The nanobody covered a lysine- and arginine-rich helix, a short helical turn and a neighbouring strand on its target, a protein kinase domain-containing protein from Trichococcus. Every structure and binding effect described here was inferred by computation, not observed.

Target sequence: MNLFAVTEVLNEEGISHRSISPTSLRLDWLIDGASRPVIVFDLKANRITPMSDHKYMPKQDKERLRSIVRRCKLKNVH

Starting nanobody, numbered sequentially along the chain: QVQLQESGGGLVQPGGSLRLSCAASGDLSGVDAMGWYRQAPGHQRELVAVKFSDGTTKYTESVKGRFTISRDNARKMVYLQMNSLKPEDTAVYYCNADLFYETDGGLTYYQYWGQGTQVTVSS

In silico complex, binder last:
Amino acid sequence: MNLFAVTEVLNEEGISHRSISPTSLRLDWLIDGASRPVIVFDLKANRITPMSDHKYMPKQDKERLRSIVRRCKLKNVH
Amino acid sequence: QVQLQESGGGLVQPGGSLRLSCAASGDLSGVDAMGWYRQAPGHQRELVAVKFSDGTTKYTESVKGRFTISRDNARKMVYLQMNSLKPEDTAVYYCNADLFYETDGGLTYYQYWGQGTQVTVSS
Repeated sequence: MNLFAVTEVLNEEGISHRSISPTSLRLDWLIDGASRPVIVFDLKANRITPMSDHKYMPKQDKERLRSIVRRCKLKNVH
Repeated sequence: QVQLQESGGGLVQPGGSLRLSCAASGDLSGVDAMGWYRQAPGHQRELVAVKFSDGTTKYTESVKGRFTISRDNARKMVYLQMNSLKPEDTAVYYCNADLFYETDGGLTYYQYWGQGTQVTVSS
């Protein structure tokens, strides 16, 4: 997955994210009124790695992460 | 860990057919998608076909109506039936699997790739 496609999907979904390296994004989620870091999206390895606050994400939000990854996979399909 | 091994590539004339096979092994409990990518010399690797675990299937436009992806979950196989082949279909074809795992630490996502199989379409 490339950075442009991933950030475009995240912006369309309204998900806060920050670059933590040239090839990695940190996604932040609103949990109990606070923005918390929940995952690292490694764009070079095409990998999602949970951070400690990920466990507080509601099940529906975890399913939304699956949908986001699918959209990123399909972004450049004609 | 998941291992993917492609087979079925080769040389074929325009208009011909090939069936690619991908044998998967290892822990497949987290599979969300299996599919095929291809890469021609001087081009980026592109998605050809993908089948998601919910049954959703997508194809790149240039292969719609000619290629069919299917899965045999019991045999841990994914296939790509390629009909009406054209010279522009010439590429190395890669099997791909997307897996989600839920652990005590949270949701993780991995991609796995085969080593590729060459498909050459020429007269």

The first design put aspartate in place of Ser53 in CDR2 and glutamate in place of Gly105 in CDR3. Swapped into the starting nanobody, they left predicted binding about the same. Position 53 still only grazed target Arg70, and position 105 target Pro50, Met51 and His54. Neither acid formed a salt bridge, and neither was kept.

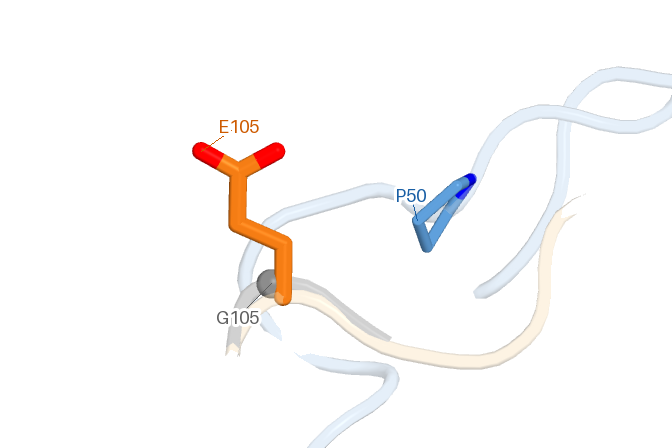
Glutamate in place of Gly105 near target Pro50, with old side chains gray, new ones orange and target residues blue in all close-ups. Each close-up shows one of several predicted models, with close polar atoms joined by dashes; the text follows the consensus of the predictions, so the two can differ.

With tyrosine in place of Gly106 in CDR3, the nanobody was predicted to bind better than the start. Glycine had scarcely reached target Pro50 and His54, whereas the ring lay against both, and against Ser52 and Lys55, probably filling unused surface. The binder's Gly105 also gained a backbone hydrogen bond to target Lys62. This became the current lead.

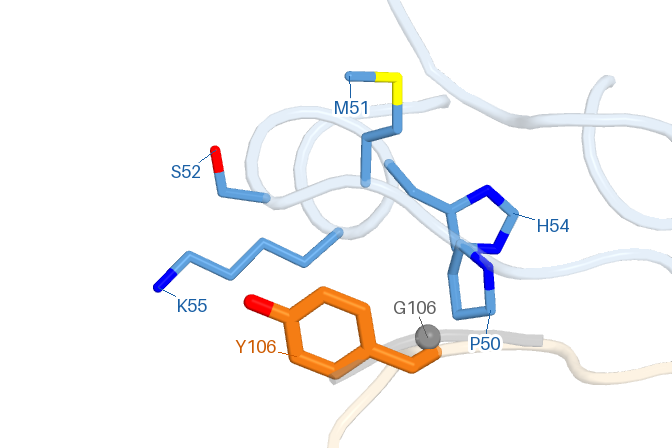
Tyrosine in place of Gly106, with target Pro50, Met51, Ser52, His54 and Lys55.

Tryptophan in place of Val50 in CDR2, with tyrosine in place of Glu102 in CDR3, appeared to impair modelled binding severely. Valine had rested on target Lys73, while glutamate had only skimmed target Lys62 and Arg66. No reliable pose emerged, so crowding by the larger indole was only a possible cause. The lead stood.

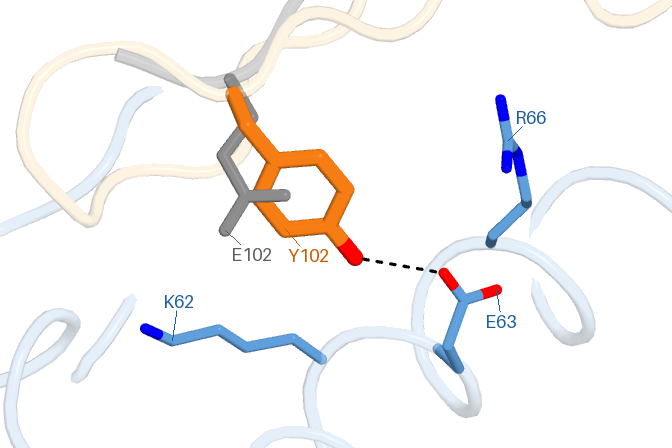
Tyrosine in place of Glu102, with target Lys62, Glu63 and Arg66.

Next came tyrosine in place of Asn96 and phenylalanine in place of Leu107, both in CDR3; binding dropped sharply, per the model. Asparagine had hydrogen-bonded to target Lys73, and leucine had touched target Arg66 while its backbone bonded to His54. Either ring might have been too bulky, but the rejected pair gave no trustworthy pose to check.

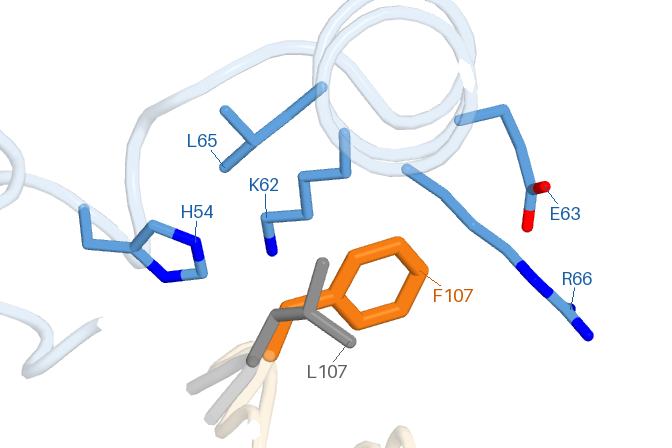
Phenylalanine in place of Leu107, with target His54, Lys62, Glu63, Leu65 and Arg66.

Incorporating tyrosine in place of Lys58 in CDR2 and tryptophan in place of Asp98 in CDR3 was expected to reduce affinity greatly. Lysine had leaned on target Leu74, and aspartate had formed a salt bridge with target Lys73. Losing that charge pair plausibly hurt, though the binder could not be placed with confidence. Both were discarded.

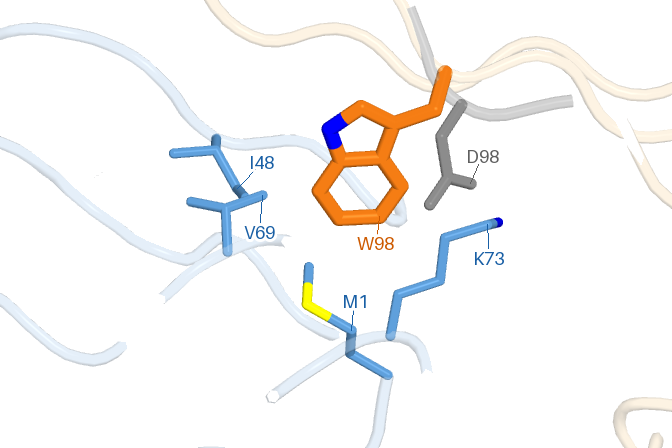
Tryptophan in place of Asp98, with target Met1, Ile48, Val69 and Lys73.

With tryptophan in place of Val50 and glutamine in place of Phe100 in CDR3, the predicted grip was far looser than the lead's. Phenylalanine had covered target Arg66 and Val69, a job less suited to a polar amide. The pose was unresolved and the design dropped. Trp50, at the contact with target Lys73, had now featured in two setbacks, but never alone.

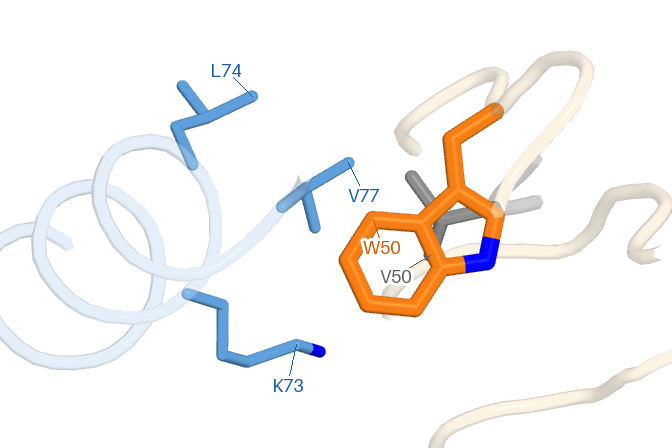
Tryptophan in place of Val50, with target Lys73, Leu74 and Val77.

Swapped into the current lead, tyrosine in place of both Asp98 and Asp104 in CDR3 badly impaired predicted binding. Asp104 had only brushed target Lys55, making the removal of Asp98's salt bridge to target Lys73 the likelier cause. No dependable pose could confirm this, and both aspartates stayed.

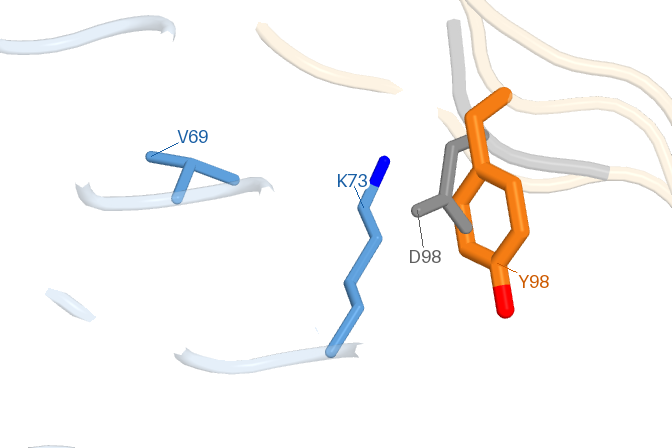
Tyrosine in place of Asp98, with target Val69 and Lys73.

Versus the current lead, glutamate in place of Gln111 in CDR3 bound about equally well in the model. The similarly shaped residue stayed against target Asn46, with a backbone-to-backbone hydrogen bond replacing the earlier one. That apparently even exchange was not adopted.

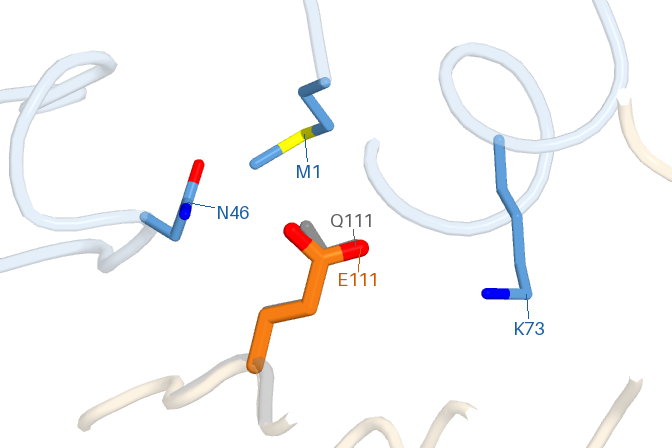
Glutamate in place of Gln111, with target Met1, Asn46 and Lys73.

Leucine in place of Phe100 appeared to weaken computed binding. It kept contact with target Arg66 but missed Val69, suggesting that the ring's reach mattered as well as its hydrophobicity. Elsewhere, the binder's Ala33 met target Lys73, while its Gln111 lost the hydrogen bond to target Asn46. Phenylalanine was retained.

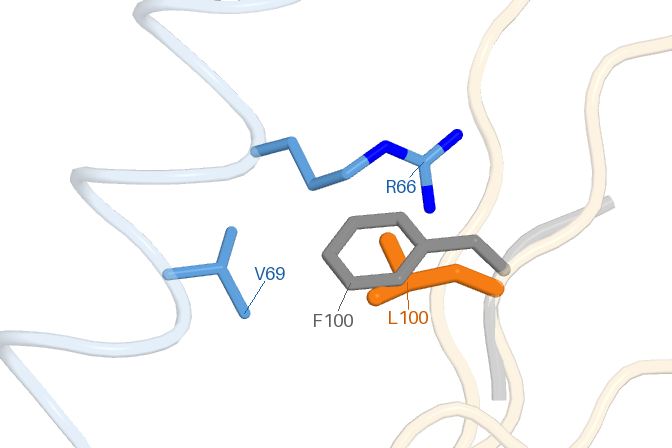
Leucine in place of Phe100, with target Arg66 and Val69.

Another design tried arginine in place of Gly105 and lysine in place of Leu107; binding fell, per the model. Position 105 lost its backbone bond to target Lys62 and found no stable partner. The new lysine contacted target Lys62 and paired with Glu63, but sat near the like-charged Arg66. Repulsion may explain why the pose shifted, parting binder Val50, Phe100 and Tyr106 from target Lys73, Val69 and Pro50, respectively. Neither replacement was kept.

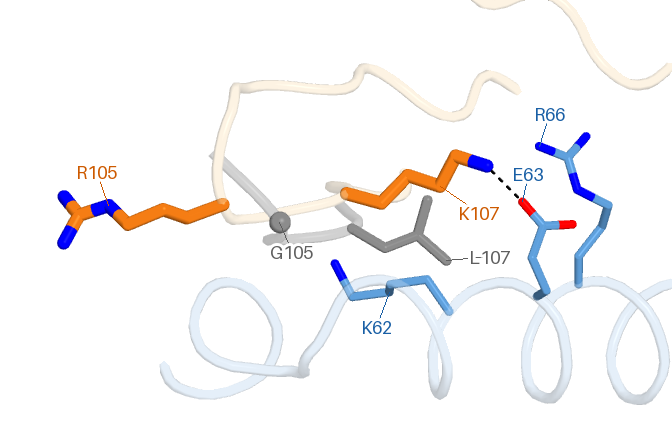
Lysine in place of Leu107 and arginine in place of Gly105, with target Lys62, Glu63 and Arg66 and the old binder laid onto the new pose.

Incorporating serine in place of Thr108 and glutamine in place of Tyr110, both in CDR3, was predicted to boost affinity. Serine settled onto target Pro50, which threonine had only grazed in the lead. Tyrosine had simply rested on target Arg47; glutamine kept that contact and added hydrogen bonds to Arg47 and to the backbone of Ala45 and Asn46. An amide seemed well suited to this polar edge, although neither replacement was tested alone. Both entered the new lead.

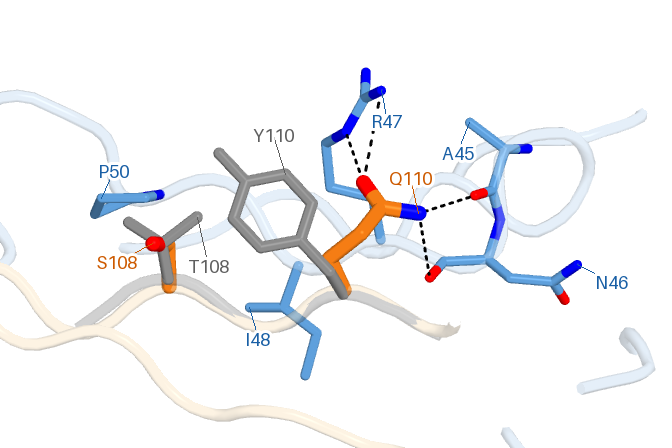
Glutamine in place of Tyr110 and serine in place of Thr108, with target Ala45, Asn46, Arg47, Ile48 and Pro50.

With isoleucine in place of Val50 and aspartate in place of Tyr106, the modelled grip was looser than before. Isoleucine still met target Lys73, although binder Phe52 no longer did. Aspartate retained only target Pro50, giving up tyrosine's contacts with Ser52 and Lys55 and its hydrogen bond to the Ser52 backbone. That lost coverage probably contributed, and the lead was unchanged.

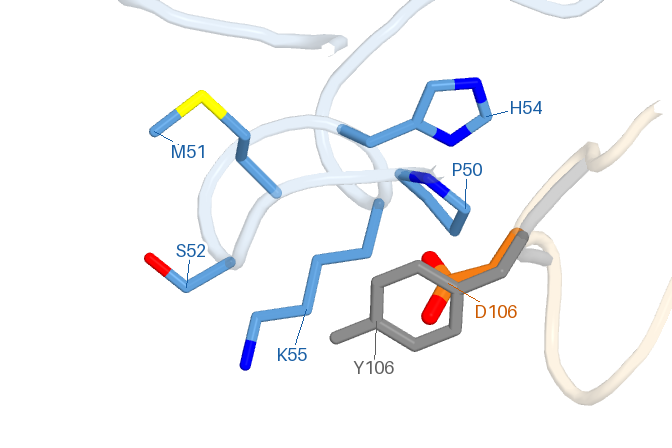
Aspartate in place of Tyr106, with target Pro50, Met51, Ser52, His54 and Lys55.

Swapped into the current lead, serine in place of Val50 impaired predicted binding. It traded packing against target Lys73 for a hydrogen bond, while framework Tyr37 lost its own bond to that lysine. Binder Phe52 also left target Lys73, and binder Leu47 left target Val77. Valine, which was kept, seemed to fit the lysine's hydrocarbon stem without disturbing its neighbours.

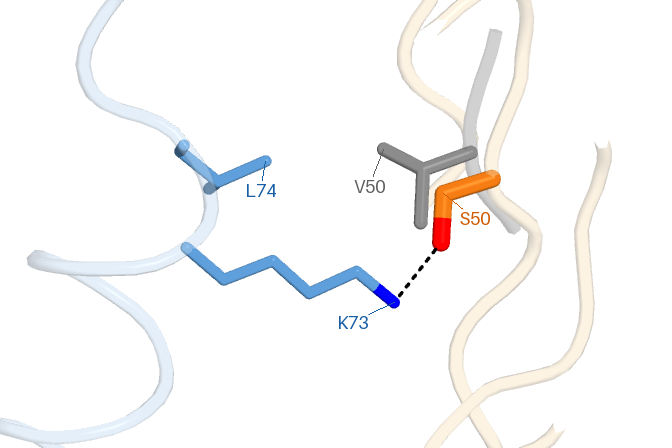
Serine in place of Val50, with target Lys73 and Leu74.

Versus the current lead, a design with glutamate in place of both Asp32 in CDR1 and Gln111 was computed to bind about as well. The longer Glu32 bridged to target Arg66 as well as Arg70, and Glu111 paired with target Lys73. However, binder Glu102 lost a salt bridge to target Arg66, so the acids may partly have traded places. The pair was not carried forward.

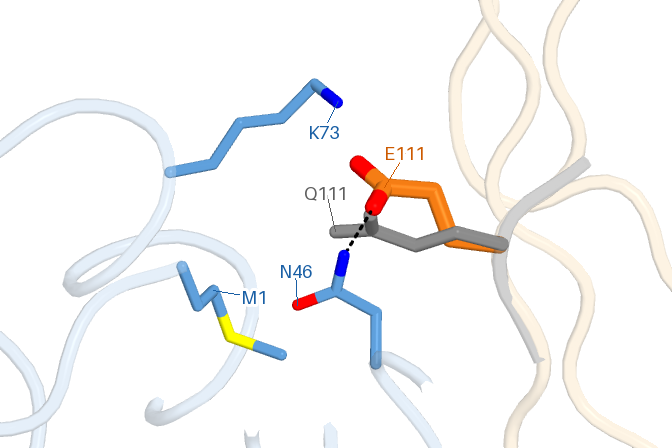
Glutamate in place of Gln111, with target Met1, Asn46 and Lys73.

Glutamate in place of both Asp54 in CDR2 and Phe100 appeared to damage predicted binding heavily. Aspartate had paired with target Arg70, and phenylalanine had covered target Arg66 and Val69. No credible pose remained, but the result fitted a need for the ring at 100, as with leucine and glutamine. The design was set aside.

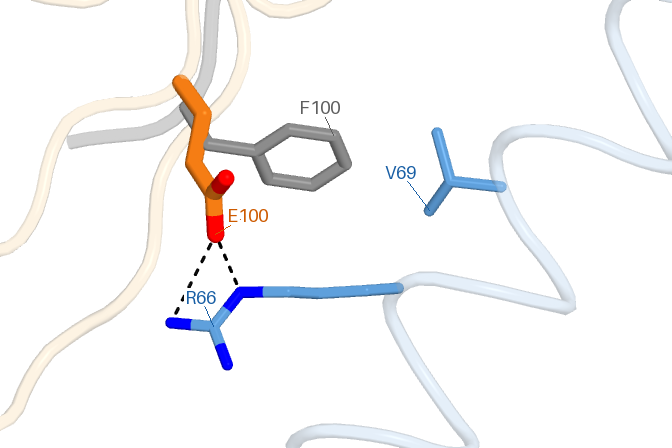
Glutamate in place of Phe100, with target Arg66 and Val69.

Lysine in place of Gln111 was tried alone; binding dropped steeply, per the model. Glutamine had packed against target Asn46 and shared a backbone hydrogen bond with it. The new pose was too uncertain to read, but since glutamate was tolerated here and could reach target Lys73, repulsion was a reasonable inference. Glutamine stayed.

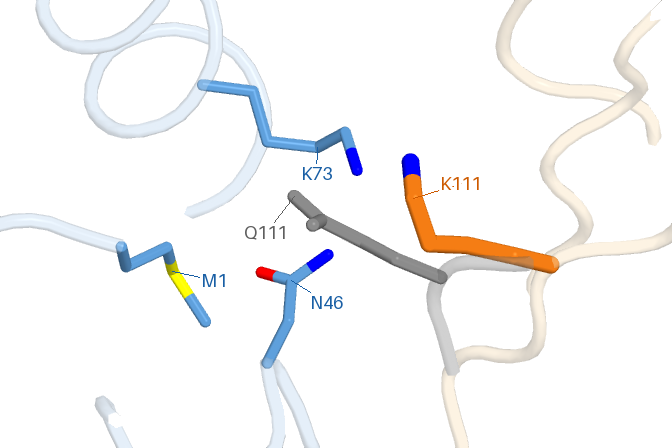
Lysine in place of Gln111, with target Met1, Asn46 and Lys73.

Incorporating isoleucine in place of Gly30 and glutamate in place of Asp32, both in CDR1, was expected to raise affinity. Glutamate kept the salt bridge to target Arg70 and added packing and a bridge to Arg66, which binder Glu102 again released. Isoleucine only brushed that arginine, where glycine had made no lasting contact. Binder Phe100 and Leu107 also reached target Leu65. Because Glu32 had brought no gain alongside Glu111, it could not take sole credit. The pair became the current lead.

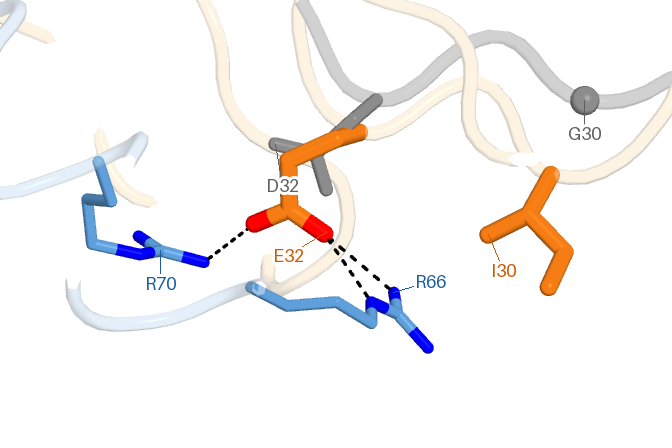
Glutamate in place of Asp32 and isoleucine in place of Gly30, with target Arg66 and Arg70.

With aspartate in place of Glu32 and glycine in place of Tyr106, the predicted grip was much looser than before. Aspartate kept target Arg70 but lost Arg66, and glycine all but abandoned the target's patch from Pro50 to Lys55. This agreed with tyrosine's earlier benefit on its own, and both reversions were rejected.

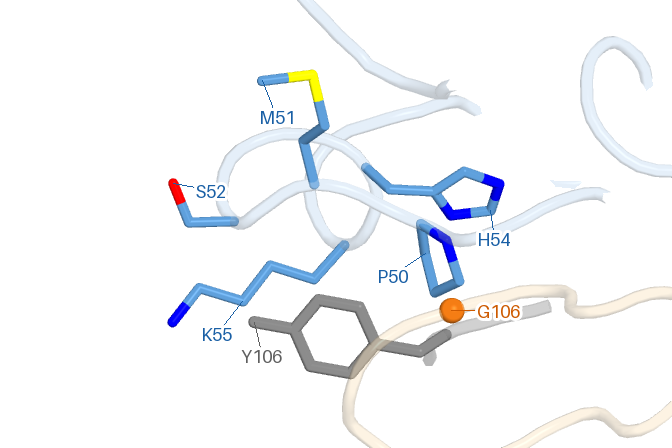
Glycine in place of Tyr106, with target Pro50, Met51, Ser52, His54 and Lys55.

The best design overall carried Ile30, Glu32, Tyr106, Ser108 and Gln110. It was predicted to bind far better than the start, with moderate confidence in the modelled interface.

Final sequence: QVQLQESGGGLVQPGGSLRLSCAASGDLSIVEAMGWYRQAPGHQRELVAVKFSDGTTKYTESVKGRFTISRDNARKMVYLQMNSLKPEDTAVYYCNADLFYETDGYLSYQQYWGQGTQVTVSS

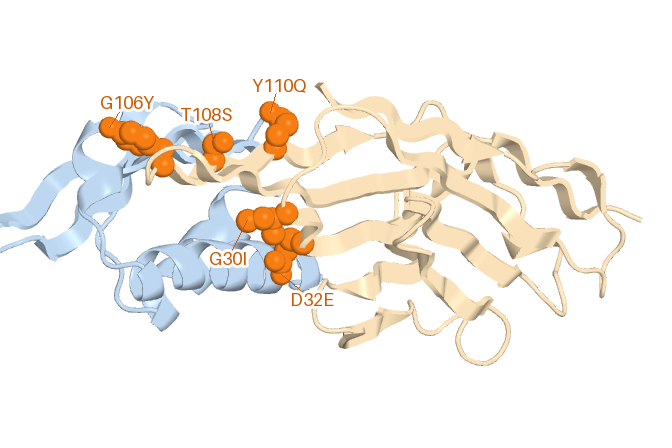
The final complex, with the target pale blue, the binder pale orange and side chains that differ from the start as orange spheres.

Along the target's basic helix, the predictions favored well-placed acids: binder Glu32 and Asp54 at its arginines, and Asp98 at Lys73. That lysine was also held by hydrogen bonds from binder Tyr37 and Asn96 and by packing from the compact Val50 and from Phe52. Rings were preferred at binder position 100, over target Leu65, Arg66 and Val69, and at 106, over Pro50 to Lys55. Along the target's strand, binder Tyr109 paired backbones with Ile48, and the favored neighbours were a small serine at 108, a hydrogen-bonding glutamine at 110, and glutamine or glutamate at 111.

The predictions disfavored positive charge at binder position 111 or at 105 and 107 together, serine at 50, and smaller side chains at 100 or 106. Bulky aromatics at 50, 96 or 98 also looked risky, though they were only tried in pairs of replacements. Extra acids did not help merely by facing a basic surface.